The target is a BrnT family toxin: MEYEWDEAKRLSNIEKHRVDLLDALLMFESWVFTELDDRFDYGEARFRSTGMVDGVCYVLIHAERDGRKRLISAWRGGRRDQRKYQAGYARRDQSDER

The starting antibody Fv, with heavy (HC) and light (LC) chains each numbered sequentially: VH: QVQLQESGPGLVAPSQSLSITCTVSGFSLTFYNINWVRQPPGKGLEWLGMIKYNDEKEYNSALKSRLSISKDNSKSQVFLKMNSLHTDDTARYYCARIRDSTMAYWGQGTTLTVSS VL: DIVLTQSPASLSASVGETVTITCRASGNIIFTLAWYQQKQGKSPQLLVYYADDLADGVPSRFSGSGSGTQYSLKINSLQPEDFGSYYCQHYFIQPYTFGGGTKLEIK

Backbone model:
Amino acid sequence: MEYEWDEAKRLSNIEKHRVDLLDALLMFESWVFTELDDRFDYGEARFRSTGMVDGVCYVLIHAERDGRKRLISAWRGGRRDQRKYQAGYARRDQSDER
Amino acid sequence: QVQLQESGPGLVAPSQSLSITCTVSGFSLTFYNINWVRQPPGKGLEWLGMIKYNDEKEYNSALKSRLSISKDNSKSQVFLKMNSLHTDDTARYYCARIRDSTMAYWGQGTTLTVSS
Amino acid sequence: DIVLTQSPASLSASVGETVTITCRASGNIIFTLAWYQQKQGKSPQLLVYYADDLADGVPSRFSGSGSGTQYSLKINSLQPEDFGSYYCQHYFIQPYTFGGGTKLEIK
């Protein structure tokens, strides 16, 4: 898995959200729930991944570019995000039981 | 100003086919998923299916053999087609845009009557 | 398929009262439940999603709760404009079924 990001954006994300994109990307080492980011019309397809890193829930916005994941923003997931992850994970387990 | 508007034939005979068009404005179909829902007169809501931003489709399994959803992104239109109509298909048909996995934006609906 | 059973099917209450509508799922839906309000002759409107999150513009007298297979919608201090039908819907796994509805009459 190859990642890319804008360094200025990474630093502003730390300032704004107290989350480093490079720490949040570690969620992809385990199961993640990914959905289309449909909050706005961004002019490109963007994706919202919800995952866990050491028991902490993160949300990470990304786009796909030439087989690479472009990291855009990240923050700690709230209650809604944690429920979304829990439900998605449970659906996966039901499929995996086959 | 997200807007969805359904249009259809109003009255069709049994065994014929239905085509309902959902015309959208204020957003691009290339970035959003659209649901179809119907409501028979005096009855509850029934989920029919969904077409995703990437053209993937999901259907209510009870109706899957008769149901087809498609879209034309350039015309901002989503199409619901149903074959082999019964009088039980008489209902108000809605399209709705999904946000956060739920239907936050609905059209006004269009009524289909299936009658001899 | 997951079946949603709403109760009661109909309900009469006076302005100012508090009412509760329940939705029971035939399997665990892990908070993936929405509530919709539908006034006579109108399209449904989203009230609550993810069991207890209010949609934008919904008055705070509405609240959702529940987990697992048991969910509720509560309307505090009922207003005349709350008359209509209420539907729960799950979106855990296809098909995304609705409950049978609850008709709320103000009296």

All structures here are modeled, and every outcome is a prediction drawn from them rather than a measurement.

## Variant 1

The starting design, our first reference, receives HC F31A + HC N54D + HC R99K + LC D53E. HC Phe31 rests on the target loop Gly43–Ala45, and LC Asp53 pairs with target Arg80. HC Arg99 grazes target Asp38, while HC Asn54 has no stable partner. The variant comes out behind in the prediction. It has no reliable pose, so the cause cannot be traced.

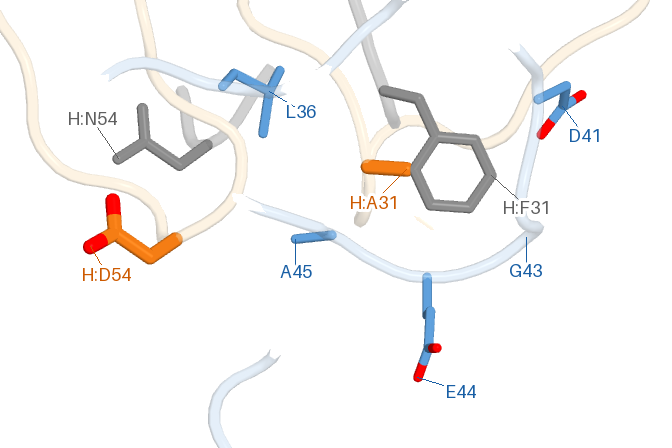
HC F31A + HC N54D near target Leu36, Asp41 and Gly43–Ala45, with old side chains gray, new ones orange and target residues blue. These views use one predicted model apiece and draw its polar contacts as dashes; the text goes by what most predictions agree on, which may be fewer bonds.

## Variant 2

LC F31Y + LC D52W changes a ring lying against target Arg83 and a carboxylate bridging target Arg79 and Arg83. The calculation disfavors the pair. The placement is uncertain, though losing a negative charge beside two arginines is a plausible cost.

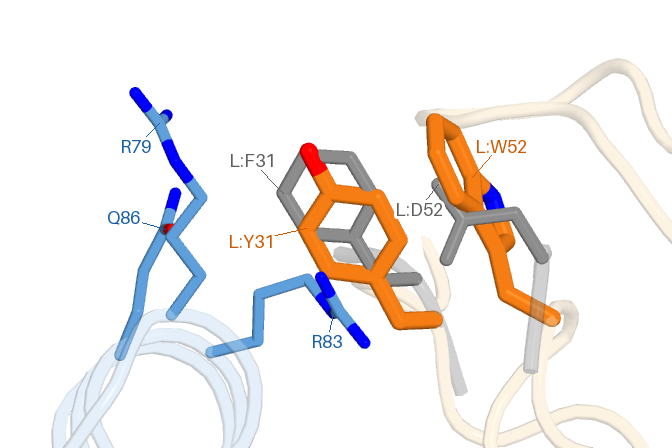
LC F31Y + LC D52W beside target Arg79, Arg83 and Gln86.

## Variant 3

HC F31L + HC Y53F + LC F31M + LC T32S alters three aromatic contacts: HC Phe31 with target Gly43–Ala45, HC Tyr53 with target Leu36 and Phe47, and LC Phe31 with target Arg83. LC Thr32 only brushes the target. The set is expected to reduce affinity. Losing two rings may matter, but no dependable pose shows how.

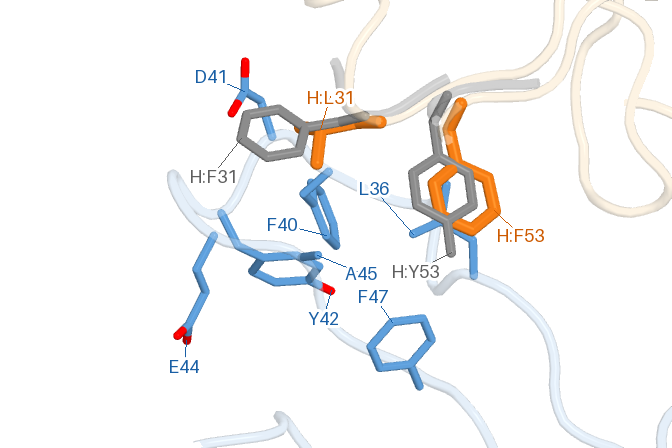
HC F31L + HC Y53F laid onto the earlier pose, near target Leu36, Phe40–Tyr42, Glu44, Ala45 and Phe47.

## Variant 4

HC R99K + LC D52Y replaces the arginine skimming target Asp38 and the aspartate paired with target Arg79 and Arg83. This is predicted to be damaging. The pose is again unresolved, but tyrosine cannot supply the aspartate's charge.

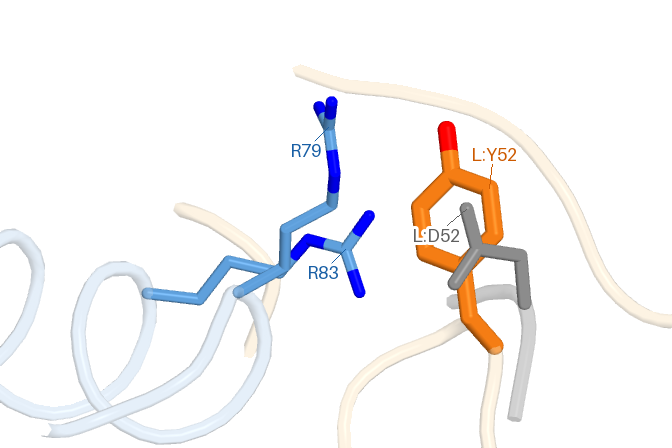
LC D52Y beside target Arg79 and Arg83.

## Variant 5

HC S28Q lengthens a CDR-H1 residue that just reaches target Asp41. It is expected to enhance affinity and becomes the reference. Glutamine also makes only marginal contact there, so the contacts leave the gain unexplained.

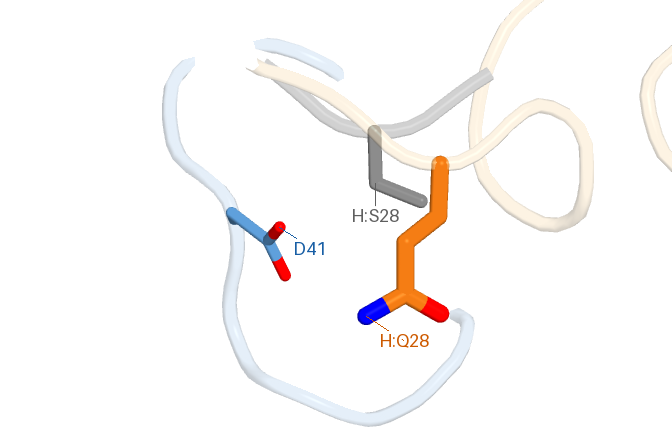
HC S28Q next to target Asp41.

## Variant 6

In HC F31Y + HC Y32F, neighboring rings trade a hydroxyl. HC Phe31 lies on target Asp41, Gly43 and Glu44, while HC Tyr32 touches target Asp38 and hydrogen-bonds to the backbone of Phe40 and Asp41. The variant comes out far ahead in the prediction and is carried forward.

HC Tyr31 now hydrogen-bonds to the target's Gly43 backbone and covers Gly43–Ala45. HC Phe32 packs against target Asp38, Phe40 and Asp41, and HC Gln28 gains hydrogen bonds to Asp41. CDR-H1 seems to fit this loop better, though neither replacement can be credited alone.

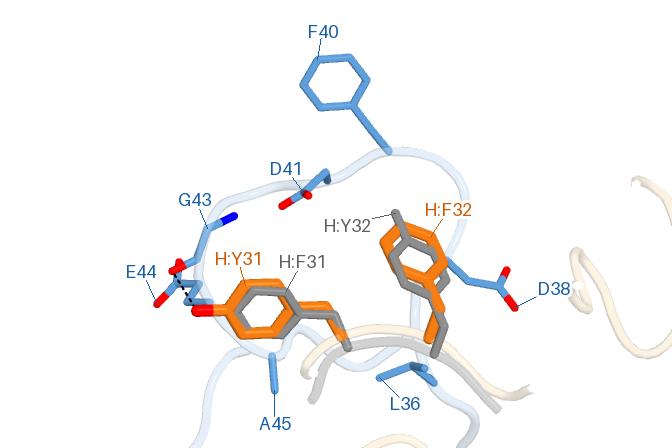
HC F31Y + HC Y32F against target Asp38, Phe40, Asp41 and Gly43–Ala45.

## Variant 7

Next is HC Q28S + HC R99K + LC I30E + LC F92L. HC Gln28 bonds to target Asp41, and HC Arg99 leans on target Asp38. Along the target helix, LC Ile30 covers Gln86 and Ala87, and LC Phe92 spans Ala87, Ala90, Arg91 and Gln94. The calculation strongly disfavors the combination.

The pose shifts, with LC Leu92 meeting target Phe33, Ala87 and Gly88. The bonds to target Asp41 disappear, as do the links from HC Asp100 to target Arg48 and LC Tyr49 to target Arg80. A smaller side chain and a new charge may seat poorly on this alanine-rich helix face.

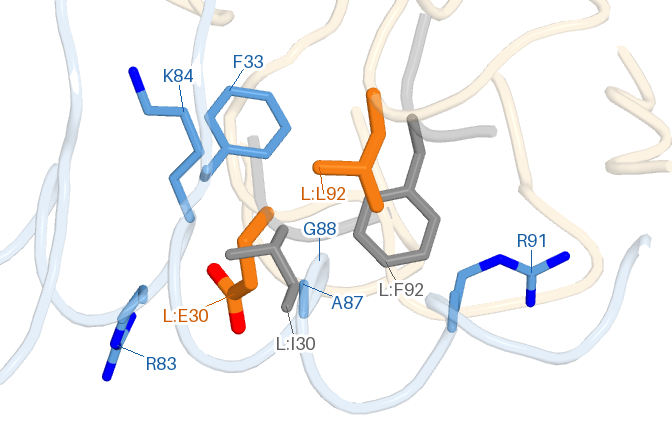
LC F92L + LC I30E near target Phe33, Arg83, Ala87, Gly88 and Arg91, with the old binder laid onto the new pose.

## Variant 8

LC Y50I replaces a CDR-L2 ring lying against target Arg80 and Lys84. It is predicted to be tolerated, with no clear gain, and the reference stays. Isoleucine instead contacts target Arg83, adding a hydrogen bond through its backbone, so the ring appears dispensable.

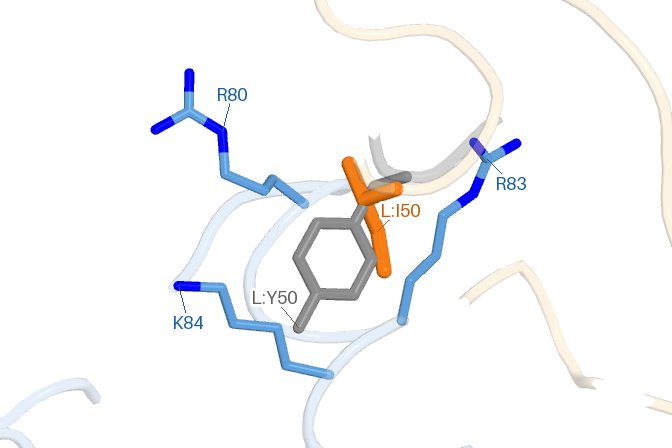
LC Y50I among target Arg80, Arg83 and Lys84.

## Variant 9

LC F31L + LC D52Y changes the phenylalanine on target Arg83 and the aspartate bridging target Arg79 and Arg83. This is expected to reduce affinity sharply. Both new residues touch Arg83, but the salt bridges are gone, and packing probably cannot make up for them.

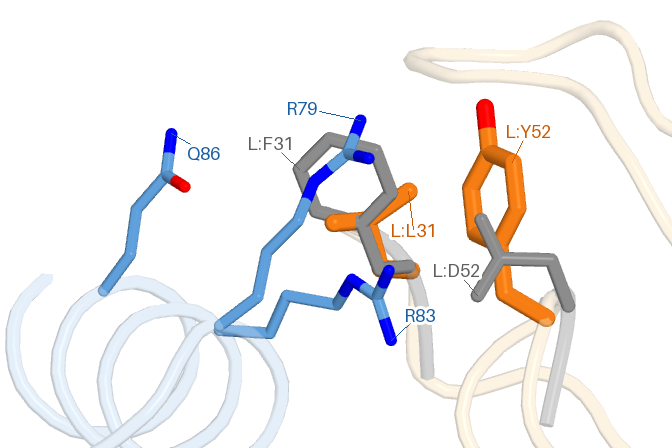
LC D52Y + LC F31L beside target Arg79, Arg83 and Gln86.

## Variant 10

HC Y31L + HC Y53M + LC Y49E + LC A51D removes three tyrosines. HC Tyr31 bonds to target Gly43, HC Tyr53 covers target Leu36, Ala45 and Phe47, and framework LC Tyr49 bonds to target Arg80. LC Ala51 has no lasting contact. The variant falls far behind in the prediction.

HC Leu31 loses the hydrogen bond, and HC Met53 retains only target Leu36. LC Glu49 gains a salt bridge to target Arg80, apparently too little to offset the lost aromatic contacts.

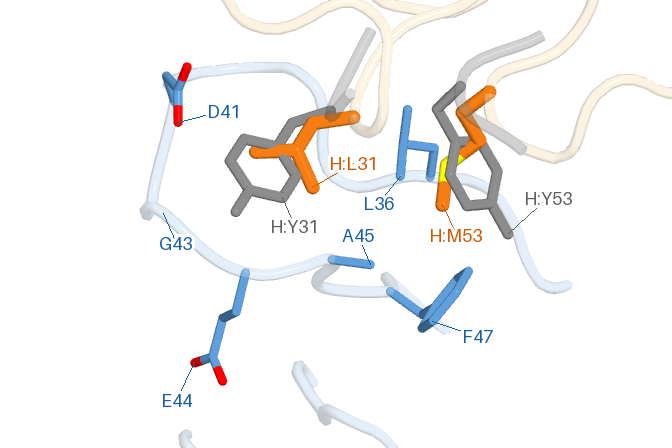
HC Y31L + HC Y53M facing target Leu36, Gly43–Ala45 and Phe47.

## Variant 11

HC Y53W + HC I98N + LC I30V + LC Y50I involves both chains. HC Tyr53 sits on target Leu36, Ala45 and Phe47, and HC Ile98 grazes target Asp38. LC Ile30 meets target Gln86 and Ala87, and LC Tyr50 meets target Arg80 and Lys84. The set is predicted to be advantageous and becomes the reference.

HC Trp53, HC Asn98 and LC Val30 keep their predecessors' partners, while LC Ile50 contacts target Arg80 and Arg83. The larger indole may cover its hydrophobic patch better, but its contribution is not isolated.

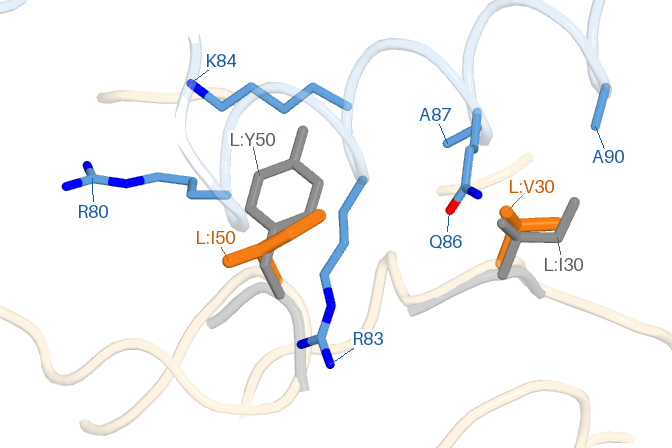
LC I30V + LC Y50I along target Arg80, Arg83, Lys84, Gln86 and Ala87.

## Variant 12

HC R99Y + LC D53N replaces an arginine at the edge of target Asp38 and Arg39, and an aspartate paired with target Arg80. Predicted affinity is about level, so the reference stands. HC Tyr99 settles on target Arg39, and LC Asn53 touches Arg80 without a salt bridge, suggesting that this charge is expendable or compensated.

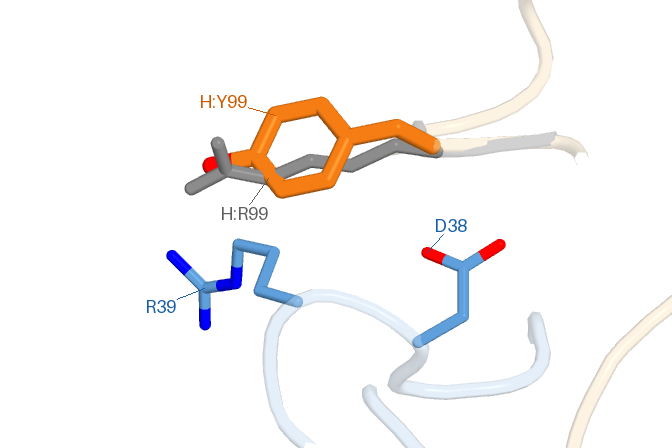
HC R99Y near target Asp38 and Arg39.

## Variant 13

HC Y31S + HC W53Y + HC N98D + HC D100A changes the rings on target Gly43–Ala45 and on Leu36 and Phe47, plus an asparagine near target Asp38. HC Asp100 bridges target Arg48 and Lys84, despite nearby Glu35 and Asp38. The variant is predicted to be severely damaging. No trustworthy pose emerges, but reduced aromatic surface and lost salt bridges are likely contributors.

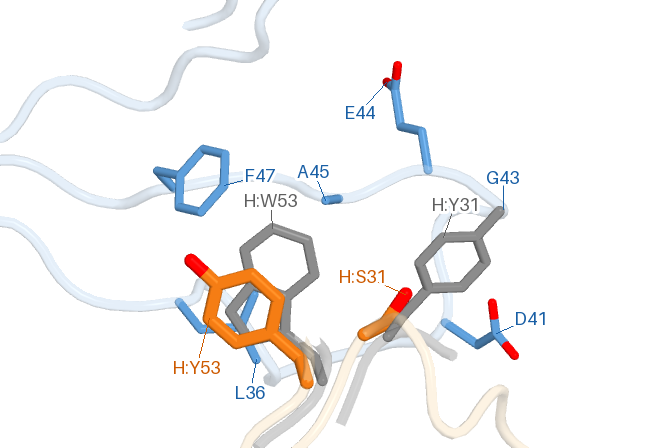
HC Y31S + HC W53Y laid onto the earlier pose, near target Leu36, Gly43–Ala45 and Phe47.

## Variant 14

In HC F27G + LC Y49M + LC D52N + LC D53Q, HC Phe27 starts with little contact beyond grazing target Asp41. LC Tyr49 and LC Asp53 hold target Arg80, and LC Asp52 holds target Arg79 and Arg83. The calculation disfavors this set.

LC Met49 loses steady contact, the two amides offer hydrogen bonds in place of salt bridges, and HC Gln28 loosens from target Asp41. Neutralizing both acids probably suits the arginine cluster poorly.

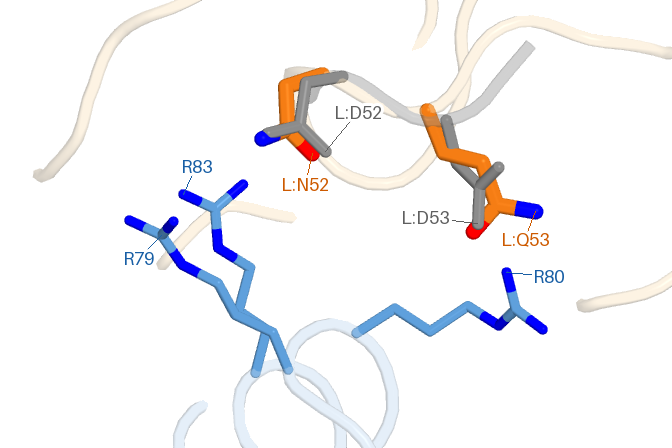
LC D52N + LC D53Q facing target Arg79, Arg80 and Arg83.

## Variant 15

HC Q28S + LC I93N replaces the glutamine bonded to target Asp41 and an isoleucine brushing target Gln94. The pair is predicted to be tolerated without improvement and is not kept. HC Ser28 preserves the backbone hydrogen bond to Asp41, which may suffice in this setting.

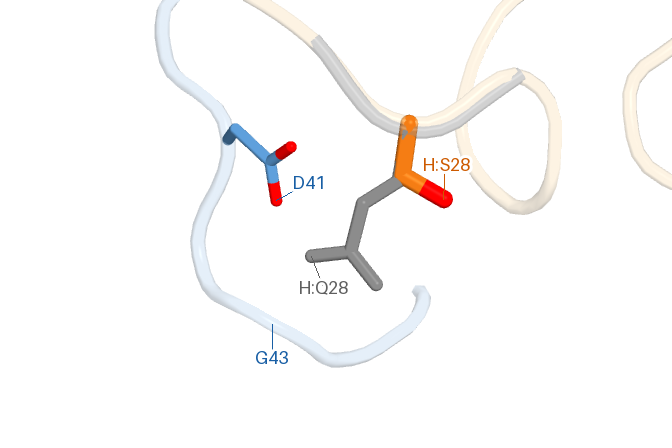
HC Q28S near target Asp41 and Gly43.

## Variant 16

HC R99Y alone changes the arginine skirting target Asp38 and Arg39. The calculation has no real preference, and the reference is unchanged. Tyrosine packs against target Arg39, but HC Arg97 loses its bond to the target's Asp38 backbone, so gains and losses may cancel.

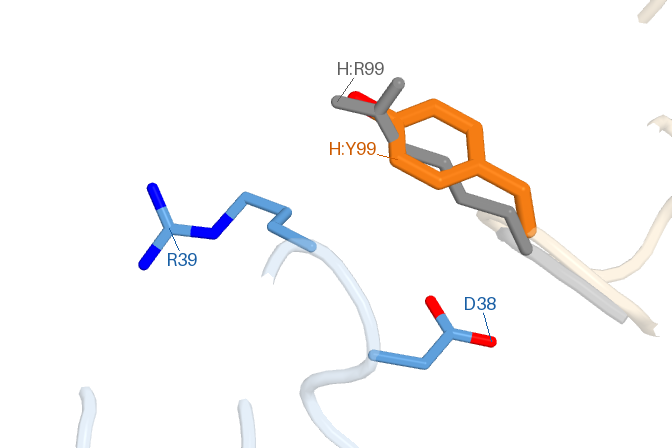
HC R99Y beside target Asp38 and Arg39.

## Variant 17

HC Y31R + LC T32I + LC D52E + LC I93F changes the tyrosine on target Gly43–Ala45, the aspartate bridging target Arg79 and Arg83, and two residues that barely reach the target helix. The variant comes out behind in the prediction.

HC Arg31 keeps the Gly43 bond and adds a salt bridge to target Asp41, while LC Glu52 preserves the bridges to both arginines. HC Gln28 loses some of its hold on Asp41, but the contacts give no clear explanation.

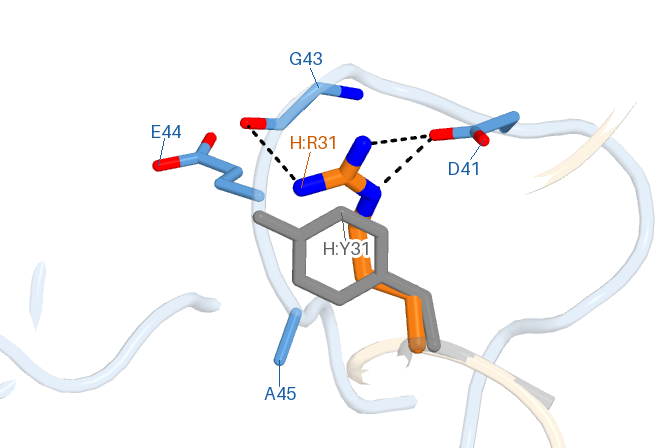
HC Y31R against target Asp41 and Gly43–Ala45.

## What the target wants

The best design is variant 11, which carries HC S28Q + HC F31Y + HC Y32F + HC Y53W + HC I98N + LC I30V + LC Y50I. It has a confidently modeled interface and comes out far ahead of the start in the prediction.

Its sequence is: VH: QVQLQESGPGLVAPSQSLSITCTVSGFQLTYFNINWVRQPPGKGLEWLGMIKWNDEKEYNSALKSRLSISKDNSKSQVFLKMNSLHTDDTARYYCARNRDSTMAYWGQGTTLTVSS VL: DIVLTQSPASLSASVGETVTITCRASGNIVFTLAWYQQKQGKSPQLLVYIADDLADGVPSRFSGSGSGTQYSLKINSLQPEDFGSYYCQHYFIQPYTFGGGTKLEIK

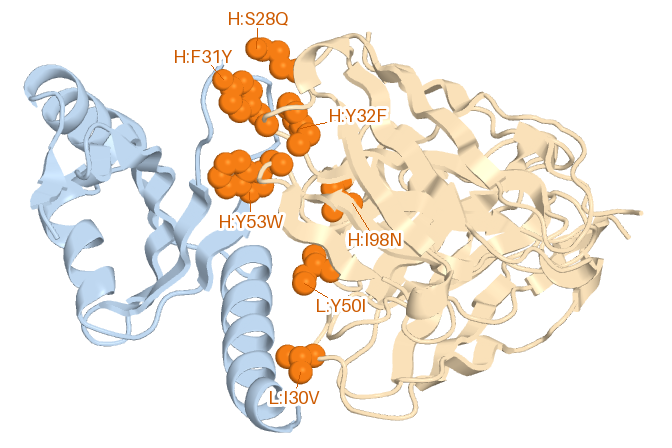
The whole final complex, with the target pale blue, the binder pale orange and side chains that differ from the start as orange spheres.

The predictions favor aromatic cover for the target's Asp38–Ala45 loop, from HC Tyr31 and HC Phe32, with hydrogen bonds to Gly43 and, through HC position 28, to Asp41. Target Leu36 and Phe47 suit a large ring such as HC Trp53, and HC Asp100 supplies a counter-charge to target Arg48 and Lys84.

On the target helix, the favored designs meet Arg79, Arg80 and Arg83 with LC Asp52, LC Asp53, LC Tyr49 and LC Phe31. They cover Gln86–Gln94 with the hydrophobic LC Val30 and LC Phe92. LC positions 50 and 53 and HC position 99 allow some latitude.

The calculation argues against losing the rings at HC 31, HC 53 or LC 92, placing an acid at LC 30, or replacing LC Asp52. These warnings all come from combined replacements, so the cost of each remains an inference.